# Mutating a minibinder against an Anaeromyxobacter universal stress protein

The surface this binder covers on its target, a universal stress protein from Anaeromyxobacter, is an exposed strand near the end of the chain and the helices beside it. It is hydrophobic in the middle, with arginines around the rim.

Target: MATFKHVLAATDFSEASGRALEMACTIARDSGARLTVAHVAEVPTYTEFAAPVDLVTPITDLAETKLEELLKSVRDVCPGVKGAVRVGAPWEQILAAAAEVGADLVVVGTHGRRGFAHAFMGSVAERVVRLSPIPVLTVRSRIPS

Starting binder: MKFSELEDEDGFRIFEAELPDDEEASDALYFYVPEDAERPSEEARRNYYAMVEYLKDLAERLSQ

A model of the two together, with the target as the first chain:
């Protein structure tokens, strides 16, 4: 029977990523897989002026706190879940995290935008799907109306 | 609940399953297998088939 061994789920703390995370946890539990939840923090920069103020530590500290709060609820279903906060471009760091932990599935949330097959620009999920060396599962949340 | 397989224009294997929700605001699962300029190994193909079969079973379980 099919098994995943290590699932990596990405979160931006949105409702869509939350639904994707629920699916990733179900898959990991059913498969006996490890589950890693990654968040990529974007640190603002000024292209002409790179002030040496440490913006990374406060931003990553906040992201670590938010991620740990999220993981508390995930541990009820997937007790071994691990968190990882990364800094940089979301699509790139999601794939880097997956490679680092040896994931064999990446799970990301999307909104129900039509044209995913026709419009891969401007979306983290589109870049992850196009560039991932491992399978990707996207979990589409409905479009509110 | 509906289950279908799709292949997009770029040759990705896309697997779509609608999750249990009202018919007007369905969630869906899309499973993408990496595009490869070379044929995947026999082991990789078996793994992908097994992953798809698991996802089919999962979607059916969620739709009851």
């Amino acid at each position: 029977m099919a098994t995943f061994k290590h699932v990596l789920a990405a979160t931006d703390f949105s409702e869509a990523s939350g639904r994707a995370l629920e699916m990733a946890c179900t898959i990991a539990r059913d498969s006996g897989a490890r589950l890693t939840v990654a968040h990529v923090a974007e640190v603002p920069t000024y292209t002409e002026f790179a002030a040496p103020v440490d913006l990374v530590t406060p931003i990553t500290d906040l992201a670590e706190t938010k991620l740990e709060e999220l993981l508390k609820s995930v541990r009820d279903v997937c007790p071994g879940v691990k968190g990882a906060v990364r800094v940089g471009a979301p699509w790139e760091q999601i794939l880097a995290a997956a490679a680092e932990v040896g994931a064999d599935l990446v799970v990301v949330g999307t909104h129900g935008r039509r044209g995913f097959a026709h419009a891969f620009m401007g979306s983290v999920a589109e870049r992850v799907v196009r560039l991932s060396p491992i399978p990707v599962l996207t979990v589409r949340s409905r479009i509110p109306s | 609940m509906k289950f279908s397989e799709l292949e997009d224009e770029d040759g990705f294997r896309i697997f779509e399953a609608e999750l249990p929700d009202d018919e007007e605001a369905s969630d869906a699962l899309y499973f993408y297998v990496p595009e490869d300029a070379e044929r995947p190994s026999e082991e990789a193909r078996r793994n992908y088939y097994a992953m798809v079969e698991y996802l089919k079973d999962l979607a059916e379980r969620l739709s009851q």

The binder's third strand pairs with the target's strand between Val136 and Arg140, while its helix lies across target Phe4, Met23 and Ile27. All structures and binding outcomes here are computed, not measured. Each candidate is made from, and compared with, the template, meaning the best design so far. Mutated residues always belong to the binder.

## Valine in place of Leu29, isoleucine in place of Leu55

Together these mutations seem to hurt predicted binding. On the pairing strand, Leu29 rests against target Met23 and Val139; the shorter valine keeps Met23 but trades Val139 for Leu137. In the helix, Ile55 also settles against target Leu137. Lost reach may matter, but neither mutation can be blamed alone.

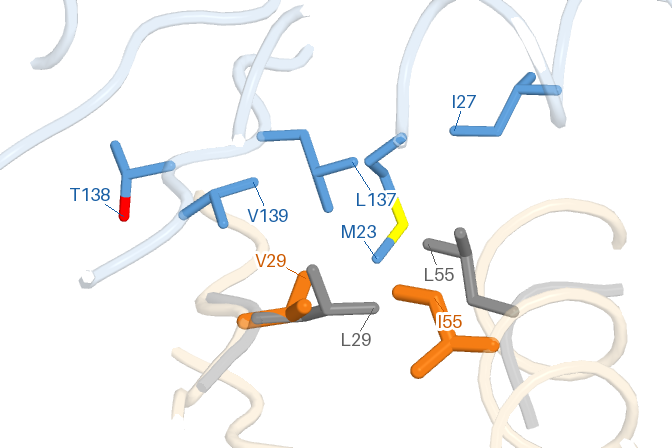
Val29 and Ile55 with target Met23, Leu137 and Val139; old side chains are gray, new ones orange and target residues blue. Throughout, dashed lines are the polar contacts of just the one model drawn; a bond that most other predictions lack is treated as absent in the text.

## Phenylalanine in place of Tyr30

With this phenylalanine, the binder's hold is expected to loosen. Tyr30 pairs through its backbone with target Thr138, and both leans on and hydrogen-bonds to target Arg140. The candidate cannot be placed reliably on the target, suggesting that the hydroxyl matters.

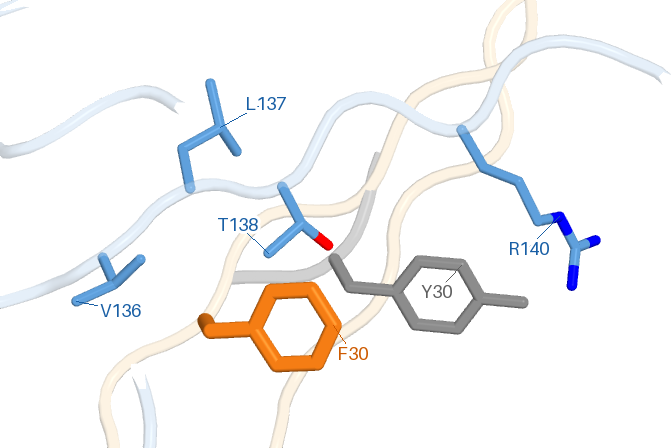
Phe30, laid onto the earlier design's pose, with target Thr138 and Arg140.

## Leucine in place of Pro34

Think of this leucine as a predicted downgrade. Pro34 nestles against target Pro133, Ile134 and Pro135, whereas the candidate has no dependable docking position. The compact, rigid ring probably suits that loop better than a longer, flexible side chain.

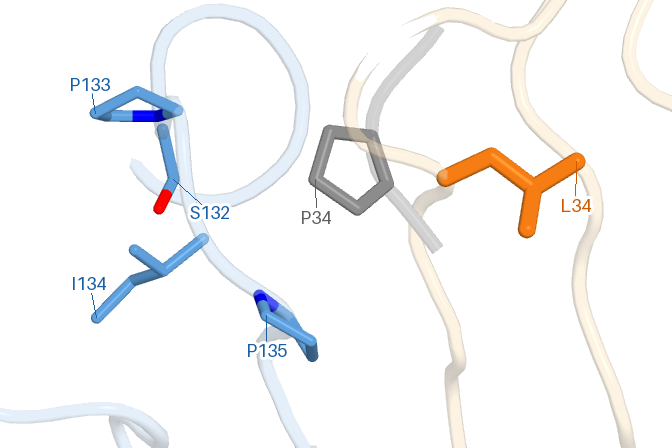
Leu34 with target Pro133, Ile134 and Pro135.

## Glutamine in place of Leu58

The Gln58 candidate is predicted to be a weaker binder than the template. From the binder's helix, Leu58 covers target Met23 and Ile27; glutamine only grazes Thr26 and Asp30. Binder Leu62 also leaves Met23. A polar amide is presumably a poor cover for this greasy patch.

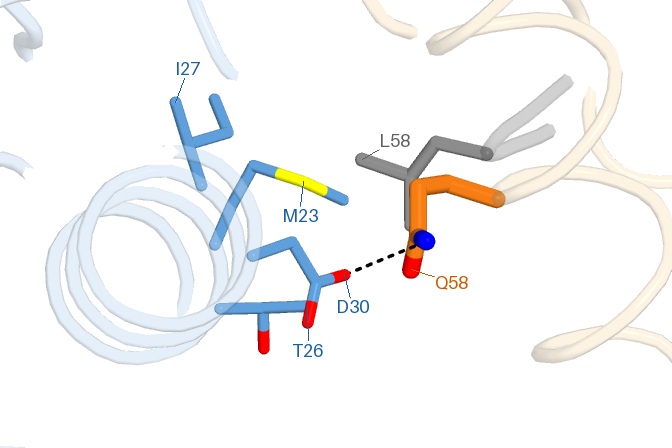
Gln58 with target Met23, Thr26, Ile27 and Asp30.

## Tyrosine in place of Phe12

This mutation seems to help modelled binding, and it enters the template. On the second strand, either ring lies against target Val129 and Arg130, so the local contacts don't explain the gain. Elsewhere, binder Asp27 gains a salt bridge to target Arg140, while binder Asp10 loses its bridge to Arg130.

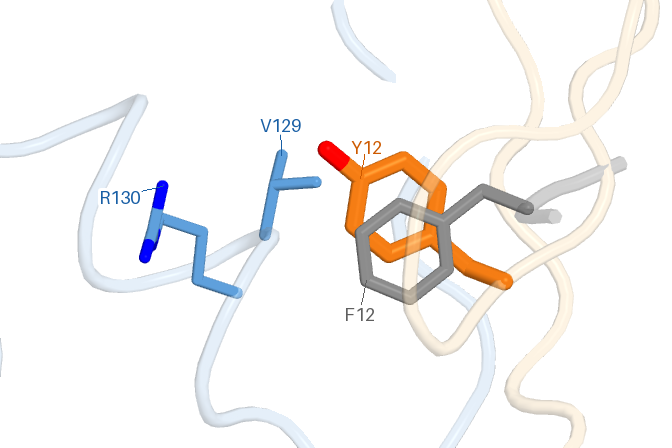
Tyr12 with target Val129 and Arg130.

## Glutamate in place of Leu19

Put glutamate in this loop and the predicted grip slackens. Leu19 makes a backbone hydrogen bond to target Arg114; Glu19 has no lasting contact, and binder Asp27 lets go of target Arg140. Since the original contact runs through the backbone, leucine may work by shaping the loop.

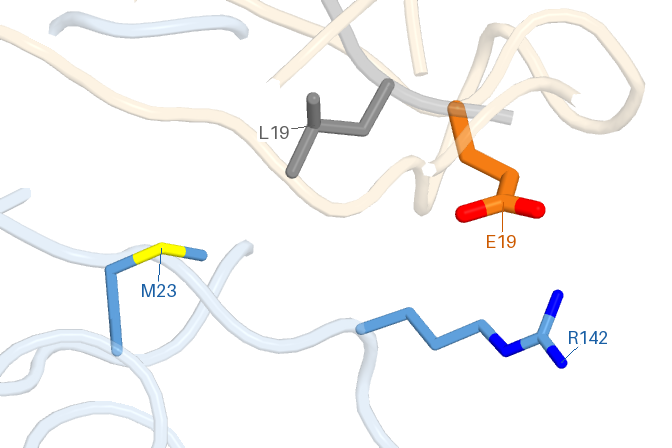
Glu19 with target Met23 and Arg142.

## Glutamate in place of Asp21

This counts as a neutral mutation for predicted binding, and the template keeps aspartate. Either acid forms a salt bridge from the loop to target Arg142, whose long side chain can probably accommodate the extra methylene.

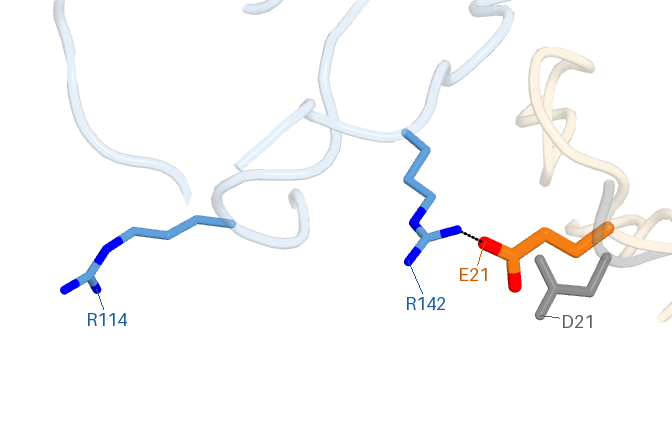
Glu21 with target Arg114 and Arg142.

## Alanine in place of Leu6

The Ala6 candidate comes out weaker than the template in the prediction. Leu6, in a loop, only brushes target His118, and alanine makes no persistent contact. Binder Asp27 also trades target Arg140 for Arg19, so the cost may be indirect, perhaps through the binder's own packing.

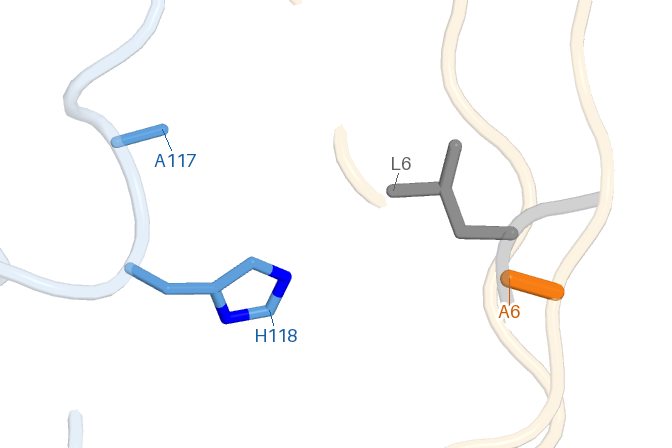
Ala6 with target Ala117 and His118.

## Phenylalanine in place of Tyr32

Removing this hydroxyl seems not to matter for predicted binding, and tyrosine stays. Phe32 preserves the backbone pairing with target Val136 and the packing against Val129, Val136 and Thr138, adding Met121. Unlike at position 30, the ring alone appears sufficient.

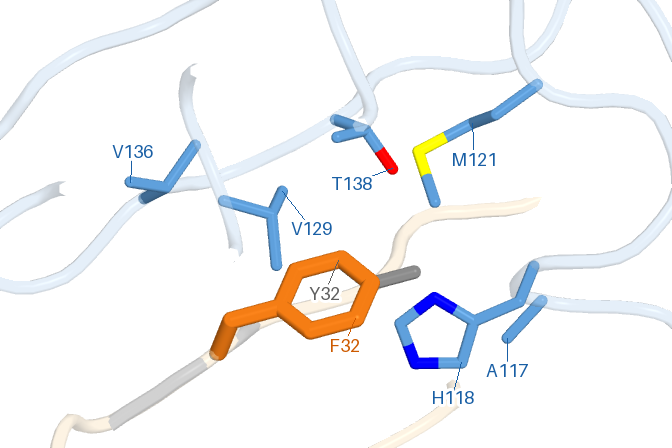
Phe32 with target Met121, Val129, Val136 and Thr138.

## Tyrosine in place of Pro40

Provided this tyrosine is present, the binder's hold is predicted to tighten greatly, and the candidate becomes the template. Pro40, in a loop, has no stable contact, and Tyr40 merely skims target Pro133. The whole pose shifts, however: binder Asp10 regains target Arg130, while binder Asp27 leaves Arg140 and lies against Arg19. Freeing the loop from proline may let the binder reseat itself; the new contact alone hardly explains the gain.

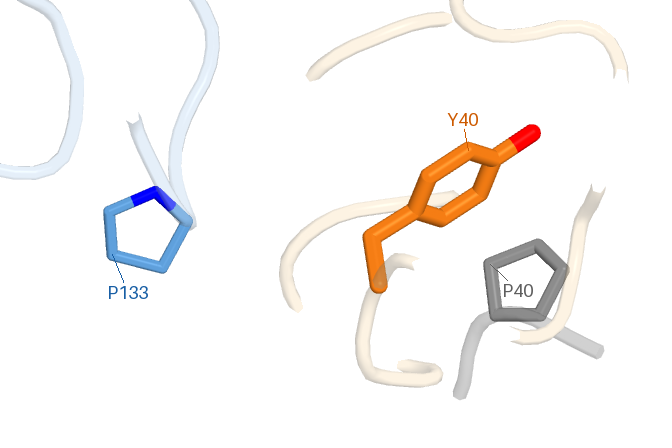
Tyr40 with target Pro133, the old binder laid onto the new pose.

## Isoleucine in place of Ser26

Regard this isoleucine as neutral for computed binding; it is not kept. At the start of the pairing strand, serine grazes target Arg142, and isoleucine lies just as loosely along Arg140, Ser141 and Arg142. Binder Asp27 loses its salt bridge to target Arg19 without evident cost.

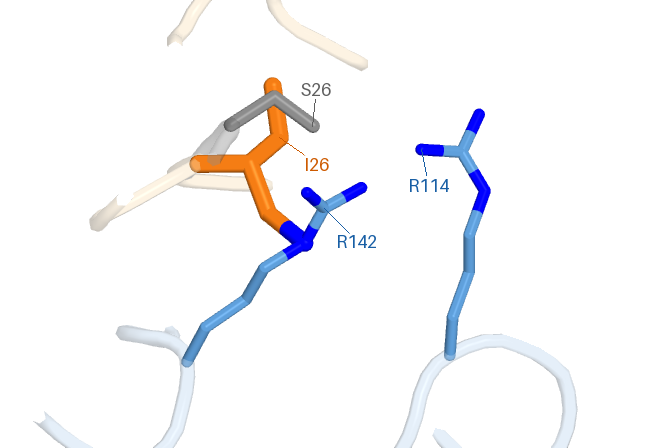
Ile26 with target Arg114 and Arg142.

## Proline in place of Glu23, isoleucine in place of Ser26

This candidate is predicted to be neither stronger nor weaker, so the template stands. Glu23 has no regular partner, and proline just reaches target Arg142. In a shifted pose, Ile26 now sits against target Arg19 and Val139, while binder Asp27 loses Arg19. Gains and losses may simply cancel.

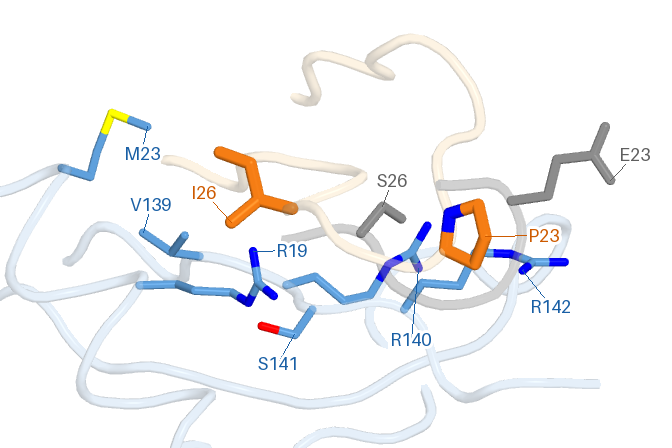
Pro23 and Ile26 with target Arg19, Val139 and Arg142, the old binder laid onto the new pose.

## Aspartate in place of Ala28, leucine in place of Phe31

This pair of strand mutations seems to help predicted binding, and both join the template. Asp28 retains alanine's backbone pairing with target Arg140 and adds salt bridges to Arg140 and Arg142. Phe31 lies against target Pro135, Val136 and Leu137, whereas leucine only brushes the first two. Charge complementarity is an attractive explanation, but neither mutation is tested alone.

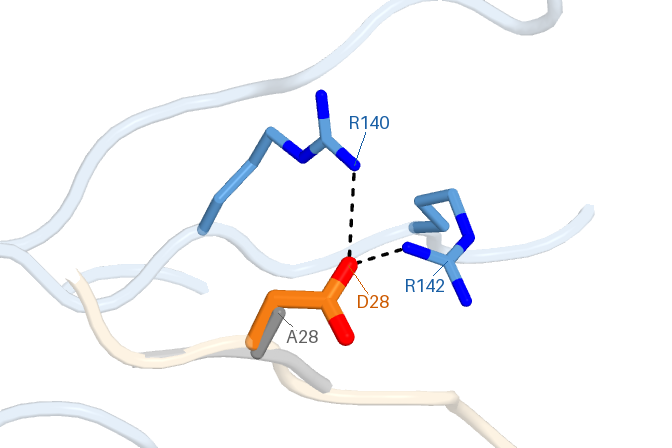
Asp28 with target Arg140 and Arg142.

## Tyrosine in place of Glu24

With tyrosine here, the modelled grip holds steady, and the template keeps glutamate. Both loop residues touch target Ile143 and Pro144 only lightly, with tyrosine also grazing Arg142. The ring apparently finds nowhere to bury itself.

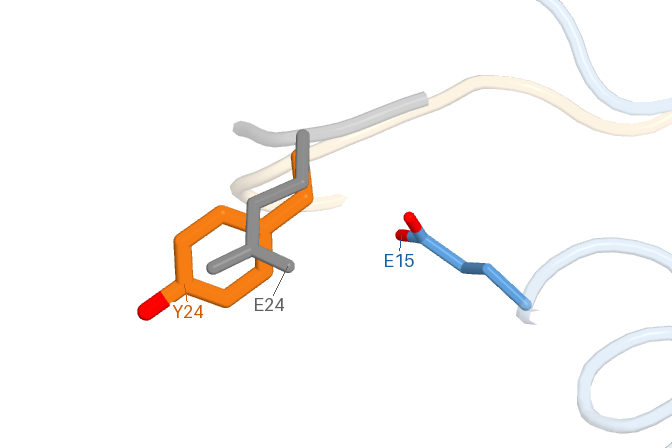
Tyr24 with target Glu15.

## Asparagine in place of Tyr48, alanine in place of Leu55

Think of these helix mutations as a large predicted downgrade. Tyr48 covers target Ile134 and Pro135, and Leu55 meets target Leu137. Asparagine scarcely reaches Pro135, and alanine has no lasting contact. The pose shifts, and binder Ser26 loses its backbone pairing with target Arg142. Lost hydrophobic bulk is the likely cause, though each mutation's share is unknown.

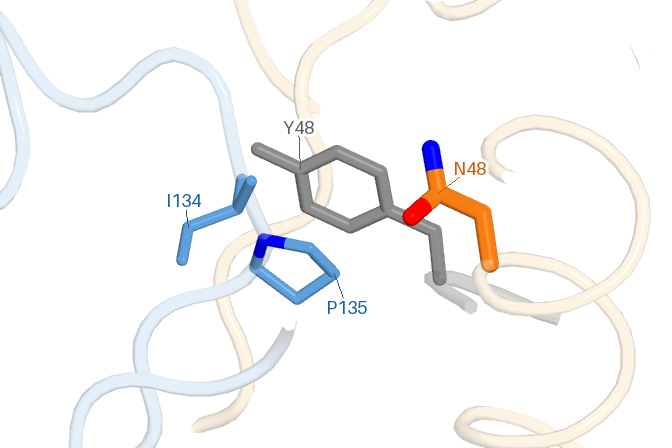
Asn48 with target Ile134 and Pro135.

## Lysine in place of Asn47

The Lys47 candidate is expected to bind about as well as the template, which keeps asparagine. From the helix, both residues lie against target Phe4 and Pro135. Lysine adds a salt bridge to target Asp104 and a hydrogen bond to the backbone of target Thr3, but desolvating and ordering it may offset those gains.

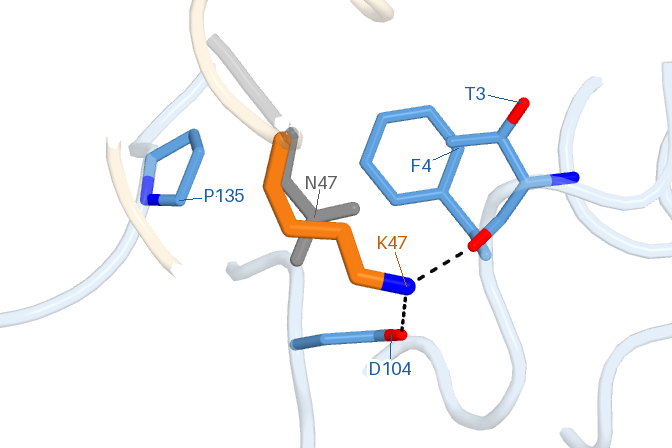
Lys47 with target Thr3, Phe4, Asp104 and Pro135.

## What the target wants

The best design carries Tyr12, Asp28, Leu31 and Tyr40. It has a confidently modelled interface and is predicted to bind far better than the starting binder.

Final binder: MKFSELEDEDGYRIFEAELPDDEEASDDLYLYVPEDAERYSEEARRNYYAMVEYLKDLAERLSQ

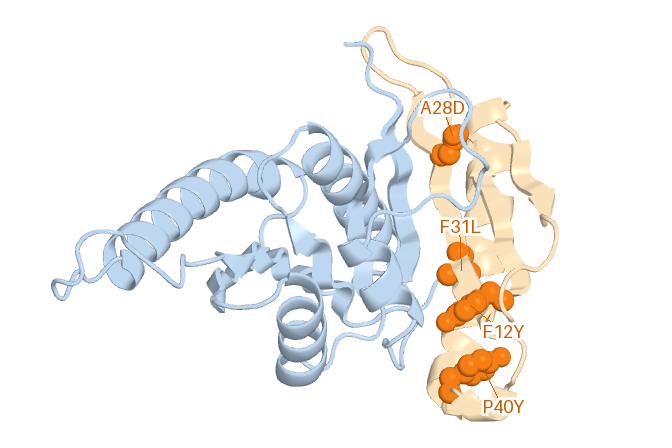
The final complex, target pale blue and binder pale orange, with side chains that differ from the start as orange spheres.

The predictions favor a binder strand paired with the target's exposed one, with tyrosine at 30 to engage target Arg140, either tyrosine or phenylalanine at 32, and proline at 34. They favor leucine at 58 beside target Met23 and, on the evidence of paired mutations, leucines at 29 and 55 and a bulky ring at 48. Acids at binder positions 10, 22, 27 and 28 complement the target's arginine rim.

Tyrosine is preferred to phenylalanine at 12 and, strongly, to proline at 40, though direct contacts explain neither preference. The changes to avoid are shrinking the helix's hydrophobic face, making it polar, or replacing the loop leucines at 6 and 19 with a small or an acidic residue respectively. Extra contacts at positions 24, 26 and 47 bring no predicted benefit.